Interviewer: An arginine on a helix of our target, an ABM domain-containing protein, meets several residues of the starting nanobody at once.

The target is: MITEIAQIEVKPGSEKDFEAAVAKARPLFLRAKGAKGVELHKSIEKPQRYRLMVKWETLENHTVDFRGSEDFTAWRALVGPYFASPPEVEHTETVVTSAE

The starting binder is: EVQLVESGGGVVQPGGSLRLSCAASGFTFRDYTMHWVRQAPGKGPEWVSSIDDIYGSILYADSVKGRFTISRDNSKNTLYLQMNSLRPEDTALYYCARTGEASISGGGVRINLDYSSQGTLVTVSS

Modelled complex:
């Protein structure tokens, strides 16, 4: 289980439209092979900055399976016009947790 | 007004090369995935190649892979297709297109190419 963290800067004034586009795109992540959850976090300090958080069973579920799918093309079409710059993407694994 | 204007078509012998250009205006070119599509006589449209600078993606149809090269110059708002080792089956009307809106259903998606050029004819024959 890994977490994709995509940091997205949006064009000024497009924040609400971007959020609506991400909401419309939720099915693309909910049905993606190996996807286990999606959230969009808005930075409190920097209102044009977002982090899309997606849990994947494997790295390849994101980088190969999703990125090579028509669903990714739909995601790109829905949200891409709002990006002020290319998303900065990394993948992390949980190494410390507060779970009991 | 969104406009896409292609050029560079013509007649070429098998094994020859052509370079197509597509000049874009009326939108922020670098923000959009761009495509080349071709339509052979009597057939439906066939996707050829796509390029997206935001995600760094370049894709080709299997039929052209290794022979065609898509590129773009964002400073000139221009999309290119370098076509090498041309074959008679590459004969078609070639046009460029921009990804538009997407629709999502329970089991699939629909990607509309919302603007396309009128097309330039490429004929590969002896």
């Amino acid at each position: 289980m890994i977490t994709e963290i995509a940091q997205i800067e949006v064009k000024p004034g497009s924040e609400k439209d971007f959020e609506a586009a991400v909401a419309k795109a939720r099915p693309l992540f909910l049905r993606a092979k190996g996807a286990k959850g999606v959230e969009l976090h808005k930075s409190i300090e920097k209102p044009q900055r977002y982090r899309l958080m997606v849990k994947w069973e494997t790295l390849e579920n994101h980088t190969v399976d999703f990125r090579g799918s028509e669903d990714f093309t739909a995601w790109r079409a829905l949200v891409g016009p709002y990006f002020a710059s290319p998303p900065e993407v990394e993948h992390t694994e949980t190494v410390v947790t507060s779970a009991e | 007004e969104v406009q896409l204007v292609e050029s560079g078509g013509g007649v070429v012998q098998p094994g020859g090369s052509l370079r197509l250009s597509c000049a874009a205006s009326g939108f922020t070119f670098r923000d959009y995935t761009m495509h080349w599509v071709r339509q052979a006589p009597g057939k439906g449209p066939e996707w050829v190649s796509s390029i997206d600078d935001i995600y760094g993606s370049i894709l080709y149809a299997d039929s052209v892979k290794g022979r065609f090269t898509i590129s773009r110059d964002n400073s000139k708002n221009t999309l290119y297709l370098q076509m090498n080792s041309l074959r008679p089956e590459d004969t078609a009307l070639y046009y460029c297109a921009r990804t538009g809106e997407a629709s999502i259903s329970g089991g699939g998606v629909r990607i509309n190419l919302d603007y396309s050029s009128q097309g330039t004819l490429v004929t590969v024959s002896s």

Numbering runs sequentially along each chain, with no antibody scheme. What surrounds that arginine?

Designer: It is R76, which forms a salt bridge with binder D52. Nearby, target F72, F83 and P87 offer a nonpolar surface, while the binder's long third loop reaches across target A74 toward L28 and R31. All structures and binding effects here are predictions, not measurements.

Interviewer: Binder T33 only grazes target R76. What is the expected outcome of T33I?

Designer: Probably improved binding, so this becomes the working design. Isoleucine rests against R76, and its larger hydrocarbon side chain may suit the nonpolar stretch below arginine's charged tip.

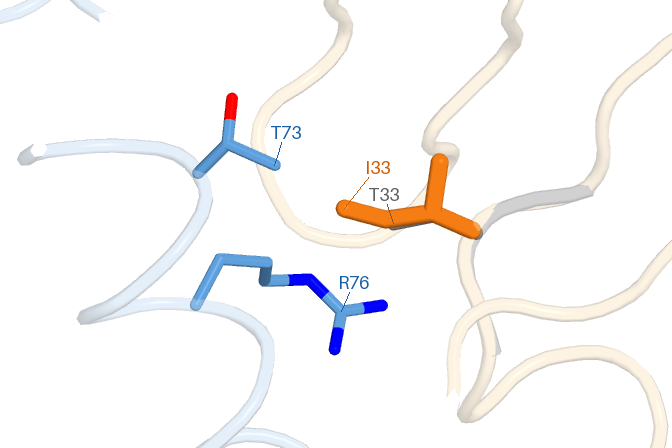
T33I beside target T73 and R76, with the old side chain gray, the new one orange and target residues blue. Here and below, any dashes link polar atoms that lie close in one sampled model; the text goes by what most predictions agree on, which may be fewer bonds.

Interviewer: Does I33T+Y55M+G56A leave affinity intact? I33 meets target R76, and G56 has no lasting partner. Y55 lies against target R67, F72, R76, F83 and P87, with a hydrogen bond to W75 and a backbone one to R67.

Designer: Predicted affinity actually increases, and all three changes carry forward. M55 gives up the W75 bond and the packing against R67 but keeps the rest, A56 adds a backbone hydrogen bond to R67, and T33 again only grazes R76. Flexible methionine may fit the nonpolar patch while alanine steadies the turn, though neither is tested alone.

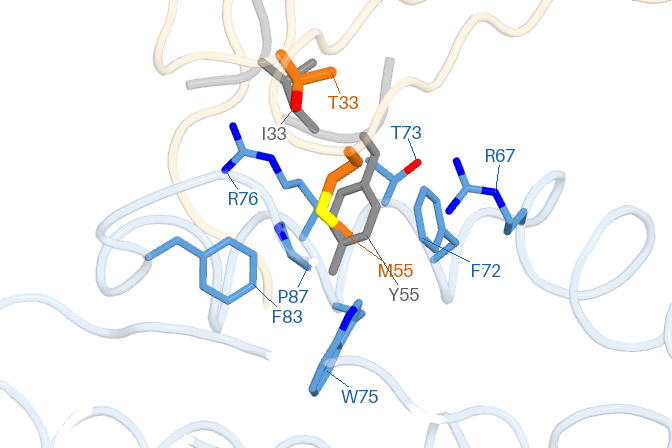
Y55M and I33T with target R67, F72, W75, R76, F83 and P87.

Interviewer: What happens when the binder carries G100W+A102K+I111H? G100 skims target A77, A102 sits against A74, and I111 covers T73 and A74.

Designer: Binding probably deteriorates sharply, and no reliable bound arrangement emerges. Three larger side chains may crowd this close-fitting helix face, but their effects can't be separated.

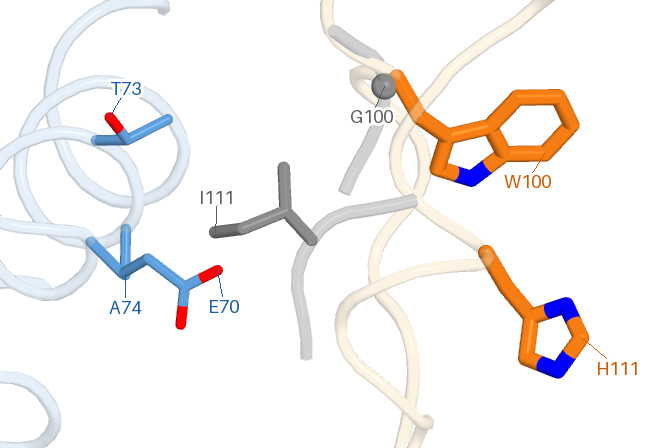
I111H and G100W laid onto the earlier pose, near target E70, T73 and A74.

Interviewer: What do you expect from I104M+G107K+I111W? I104 contacts target A25, L28 and L78, G107 brushes R31, and I111 rests on T73 and A74.

Designer: Probably much weaker binding. The binder can't be placed with confidence. Lysine might repel target R31, or tryptophan might be too bulky for the helix face.

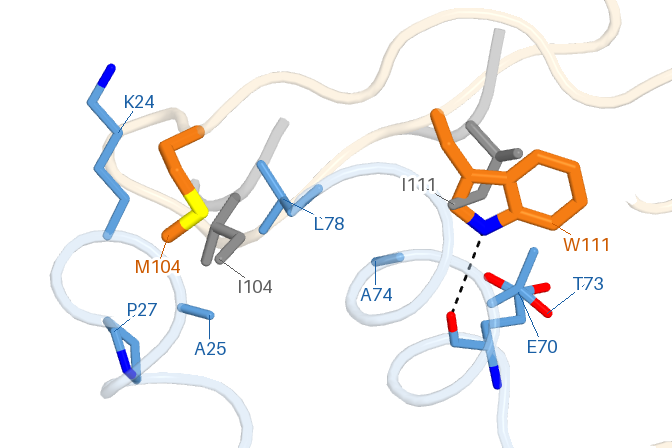
I104M and I111W with target A25, P27, T73, A74 and L78.

Interviewer: Does I111F alone, at that same contact with target T73 and A74, preserve affinity?

Designer: No, predicted affinity drops steeply, leaving no trustworthy pose. I infer that an aromatic ring fits poorly where isoleucine lies, which would also agree with the histidine and tryptophan designs.

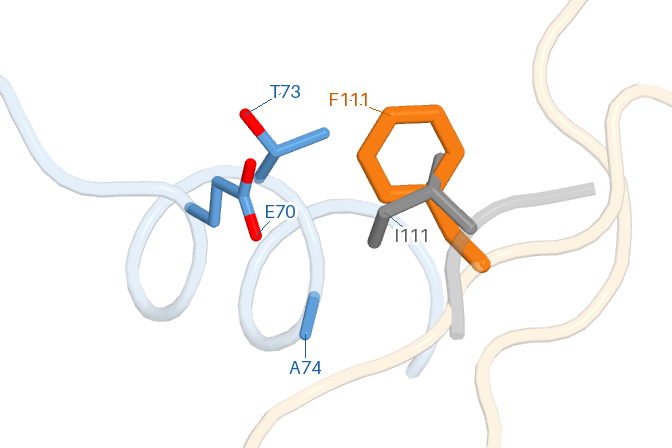
I111F beside target E70, T73 and A74.

Interviewer: Binder S57 lightly touches target R67 and F72. What happens with S57W?

Designer: Binding probably deteriorates greatly. Tryptophan contacts target W75, R76, F83, P86 and P87, but with the binder in a different pose. It may compete for the patch that binder M55 occupies, gaining its own contacts at the expense of the overall fit.

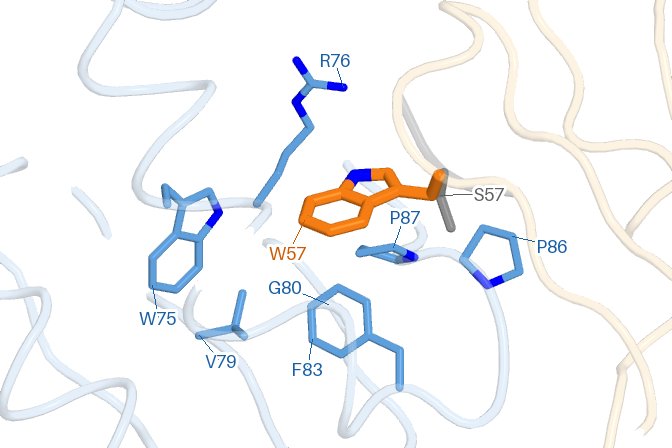
S57W with target W75, R76, F83, P86 and P87, the old binder laid onto the new pose.

Interviewer: Binder V109 nestles against target E70, D71 and A74. What is the expected outcome of V109T?

Designer: Probably severely diminished binding, with no dependable placement. Threonine is nearly valine's shape but swaps a methyl for a hydroxyl, so this spot seems to need nonpolar contact despite its acidic neighbors.

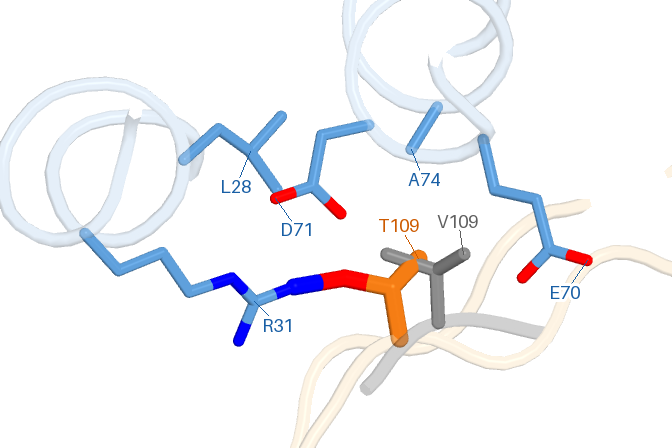
V109T among target L28, R31, E70, D71 and A74.

Interviewer: Binder T99 just reaches target A77. Does T99L leave affinity intact?

Designer: Affinity is predicted to rise, and the change joins the working design. Leucine lies against both T73 and A77 of the target. Its longer nonpolar side chain probably fills space over these small helix residues.

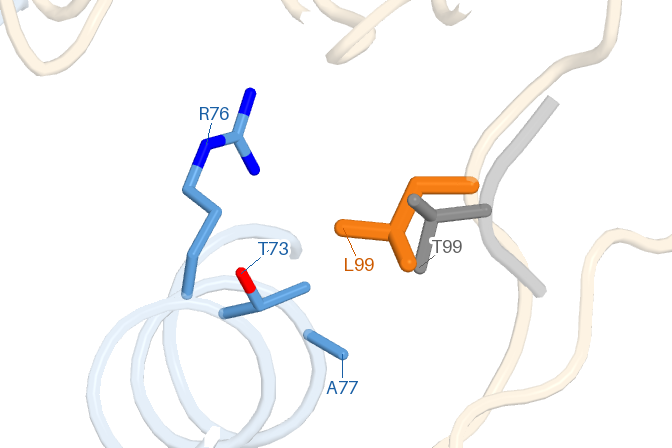
T99L beside target T73, R76 and A77.

Interviewer: What happens with T33E+I104V+G107D? T33 and G107 skim target R76 and R31 respectively, while I104 contacts A25, L28 and L78.

Designer: Binding probably becomes far weaker, and the pose is uncertain. Acids near arginines look attractive, but burying a charge is costly without good geometry, and valine shortens a nonpolar contact. Any of these could be responsible.

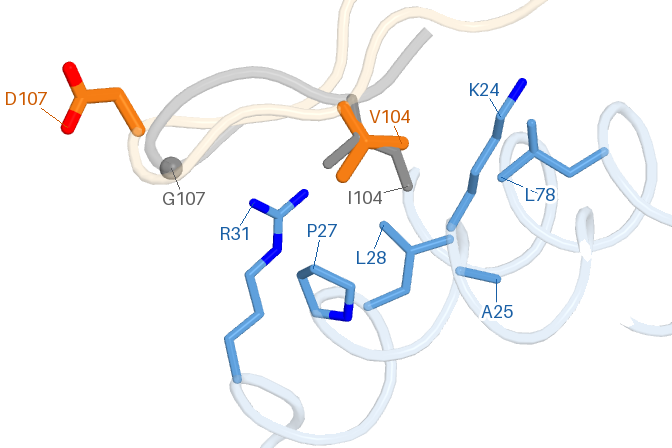
I104V and G107D with target A25, L28, R31 and L78.

Interviewer: Binder I54 leans on target F83 and P86. What should we expect from I54L?

Designer: Probably a large loss of binding. No convincing complex is available to explain it. Since both side chains are equal in size, isoleucine's branching next to the backbone may matter.

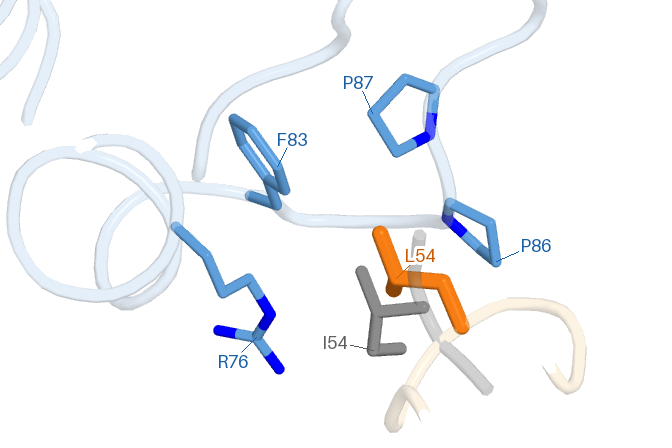
I54L laid onto the earlier pose, near target R76, F83, P86 and P87.

Interviewer: Does Y32F+G100A+I104M preserve affinity? Y32 and G100 graze target R76 and A77 respectively, and I104 sits among A25, L28 and L78.

Designer: No, computed affinity falls sharply. M104 trades target A25 for P27, F32 still grazes R76, and A100 has no stable contact. Binder G108 also loses its backbone hydrogen bond to target R31, and binder V109 leaves E70, suggesting that the long loop shifts.

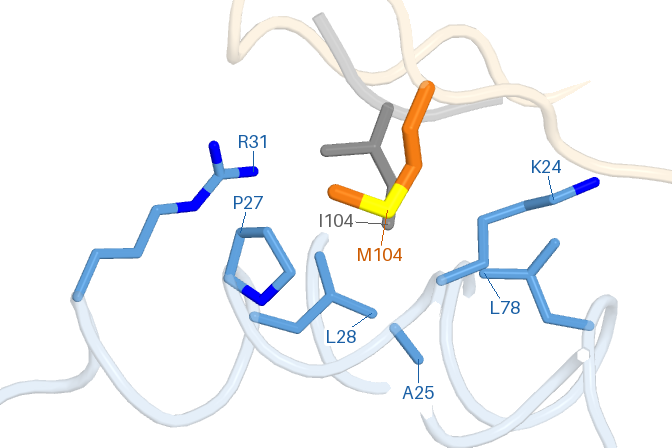
I104M among target A25, P27, L28, R31 and L78.

Interviewer: What happens with Y32F+G100H+I111L, which alters those same two light contacts and the one over target T73 and A74?

Designer: Binding probably deteriorates badly. Yet L111 keeps both partners and adds target E70, F32 still brushes R76, and H100 merely lacks a steady partner. The contacts don't explain so large a loss.

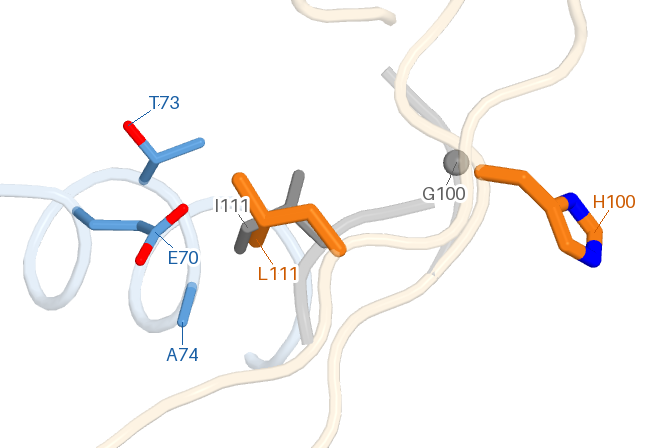
I111L and G100H with target E70, T73 and A74.

Interviewer: And the expected outcome of Y32F alone, at the edge of target R76?

Designer: Probably unchanged binding, so the working design keeps tyrosine. Phenylalanine makes the same faint contact, and the hydroxyl seems dispensable. That points toward the other changes in the previous two designs.

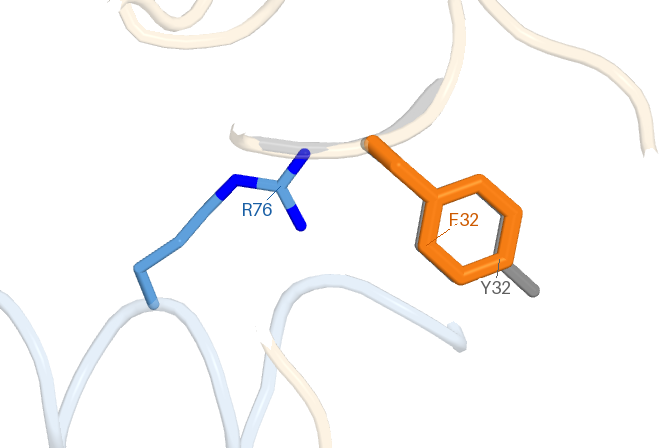
Y32F beside target R76.

Interviewer: Does I54L+M55Y+A56G leave affinity intact? I54 meets target F83 and P86, and M55 meets F72, R76, F83 and P87. Both M55 and A56 make backbone hydrogen bonds to target R67.

Designer: No, predicted affinity drops a long way. L54 adds target R76, Y55 regains its W75 bond, and binder S57 bonds to R67. However, G56 loses its R67 bond and binder I104 leaves A25. The loss is consistent with I54L alone, so we can't pin it on the reversions.

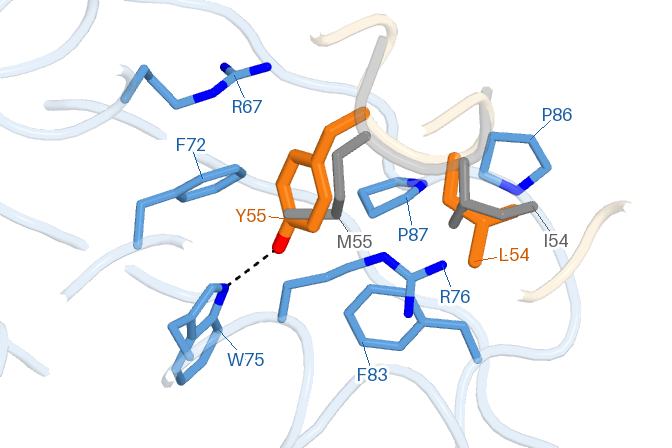
M55Y and I54L with target R67, F72, W75, R76, F83, P86 and P87.

Interviewer: What happens with D31W+I104D+G108Q? Binder D31 and G108 make backbone hydrogen bonds to target R76 and R31 respectively, and I104 covers A25, L28 and L78.

Designer: Binding probably suffers heavily, and no credible pose appears. A charge among the target's leucines is a plausible cause, though either other change could disturb a backbone bond.

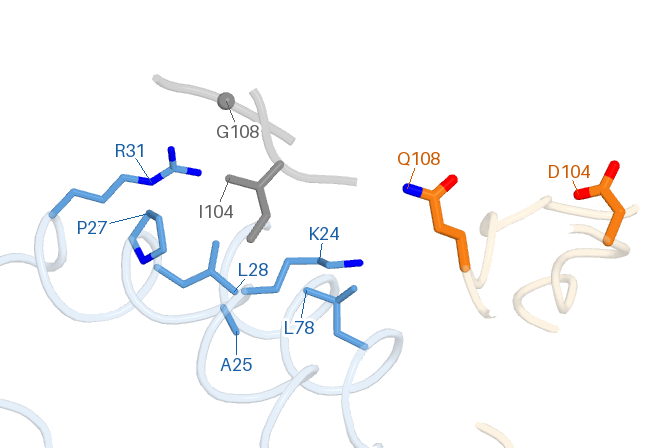
I104D and G108Q laid onto the earlier pose, near target A25, L28, R31 and L78.

Interviewer: What do you expect from T33N, where threonine lightly touches target R76?

Designer: Probably much poorer binding, with the placement unresolved. Threonine and isoleucine both branch next to the backbone and carry a methyl group. Asparagine, like the earlier glutamate, lacks those features, which may be what this position needs.

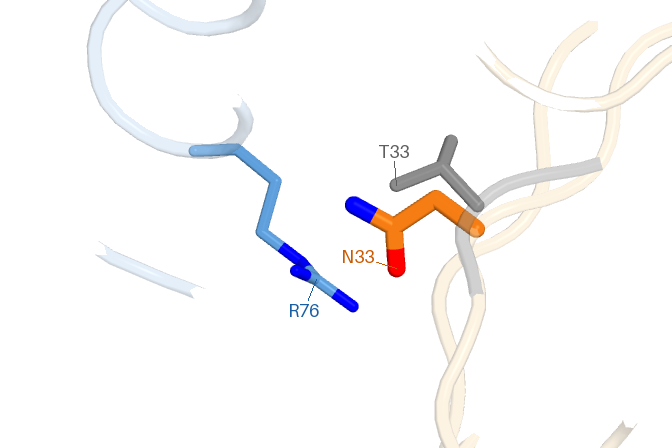
T33N laid onto the earlier pose, near target R76.

Interviewer: Binder Y32 also skims target R76. Does Y32V preserve affinity?

Designer: No, predicted affinity drops. Valine skims R76 too, so the contacts offer no reason. Since phenylalanine is tolerated, an aromatic ring may support the binder's own loops.

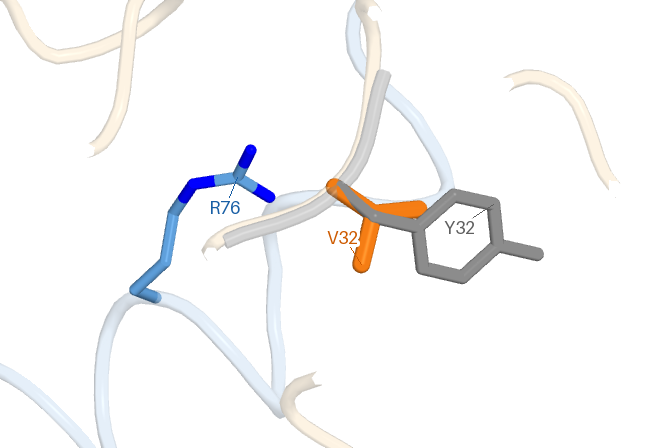
Y32V beside target R76.

Interviewer: Binder G107 makes glancing contact with target R31. What happens with G107S?

Designer: Binding probably stays level, and the working design retains glycine. Serine touches R31 just as lightly, suggesting room for a small side chain but little to gain.

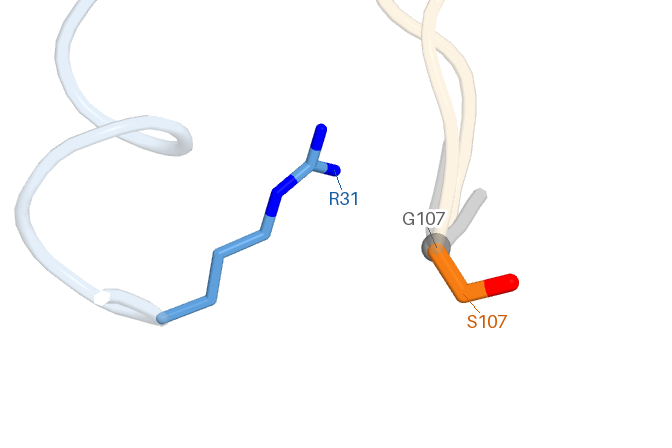
G107S beside target R31.

Interviewer: Binder G100 brushes target A77. What is the expected outcome of G100K?

Designer: Probably about the same binding, so it isn't carried forward. Lysine finds no steady partner and may point into solvent. Binder I54 and M55 lose contact with target F83, without an evident penalty.

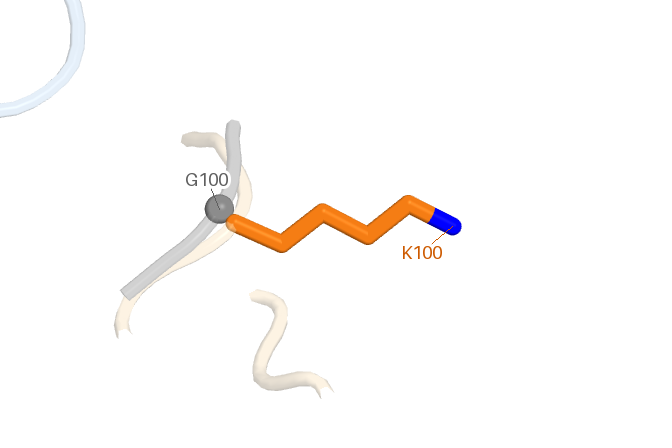
G100K, with no target residue close enough to be drawn.

Interviewer: Which design comes out best overall?

Designer: The one with Y55M+G56A+T99L relative to the start, which it is predicted to outperform by a wide margin.

Its sequence is: EVQLVESGGGVVQPGGSLRLSCAASGFTFRDYTMHWVRQAPGKGPEWVSSIDDIMASILYADSVKGRFTISRDNSKNTLYLQMNSLRPEDTALYYCARLGEASISGGGVRINLDYSSQGTLVTVSS

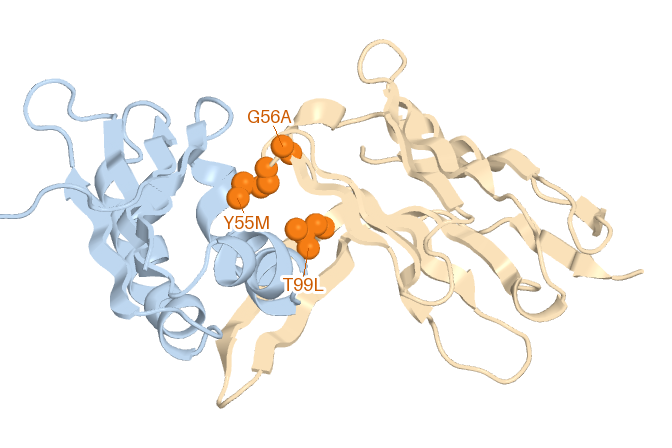
The whole final complex, with the target pale blue, the binder pale orange and side chains that differ from the start as orange spheres.

Interviewer: What does this target want from a binder?

Designer: The predictions favor nonpolar contacts framed by polar anchors. In the confidently modelled final interface, binder D52 forms a salt bridge with target R76. Backbone hydrogen bonds link binder D31 to target R76, binder M55 and A56 to target R67, and binder G106 and G108 to target R31.

Between those anchors, the favored binder has isoleucine at 54 against target F83 and P86, and methionine at 55 paired with alanine at 56. Along the target helix from E70 to A77, it presents aliphatic side chains: L99, A102, V109 and I111. Binder I104 covers target L28 and L78, though it is never changed alone. Position 32 seems to prefer an aromatic ring, and 33 threonine or isoleucine, the latter helping in the starting design but untested in the final one.

The predictions argue against rings at binder position 111, tryptophan at 57, and asparagine at 33. They also warn against assuming that a conservative change is safe, since both I54L and V109T carry large predicted costs.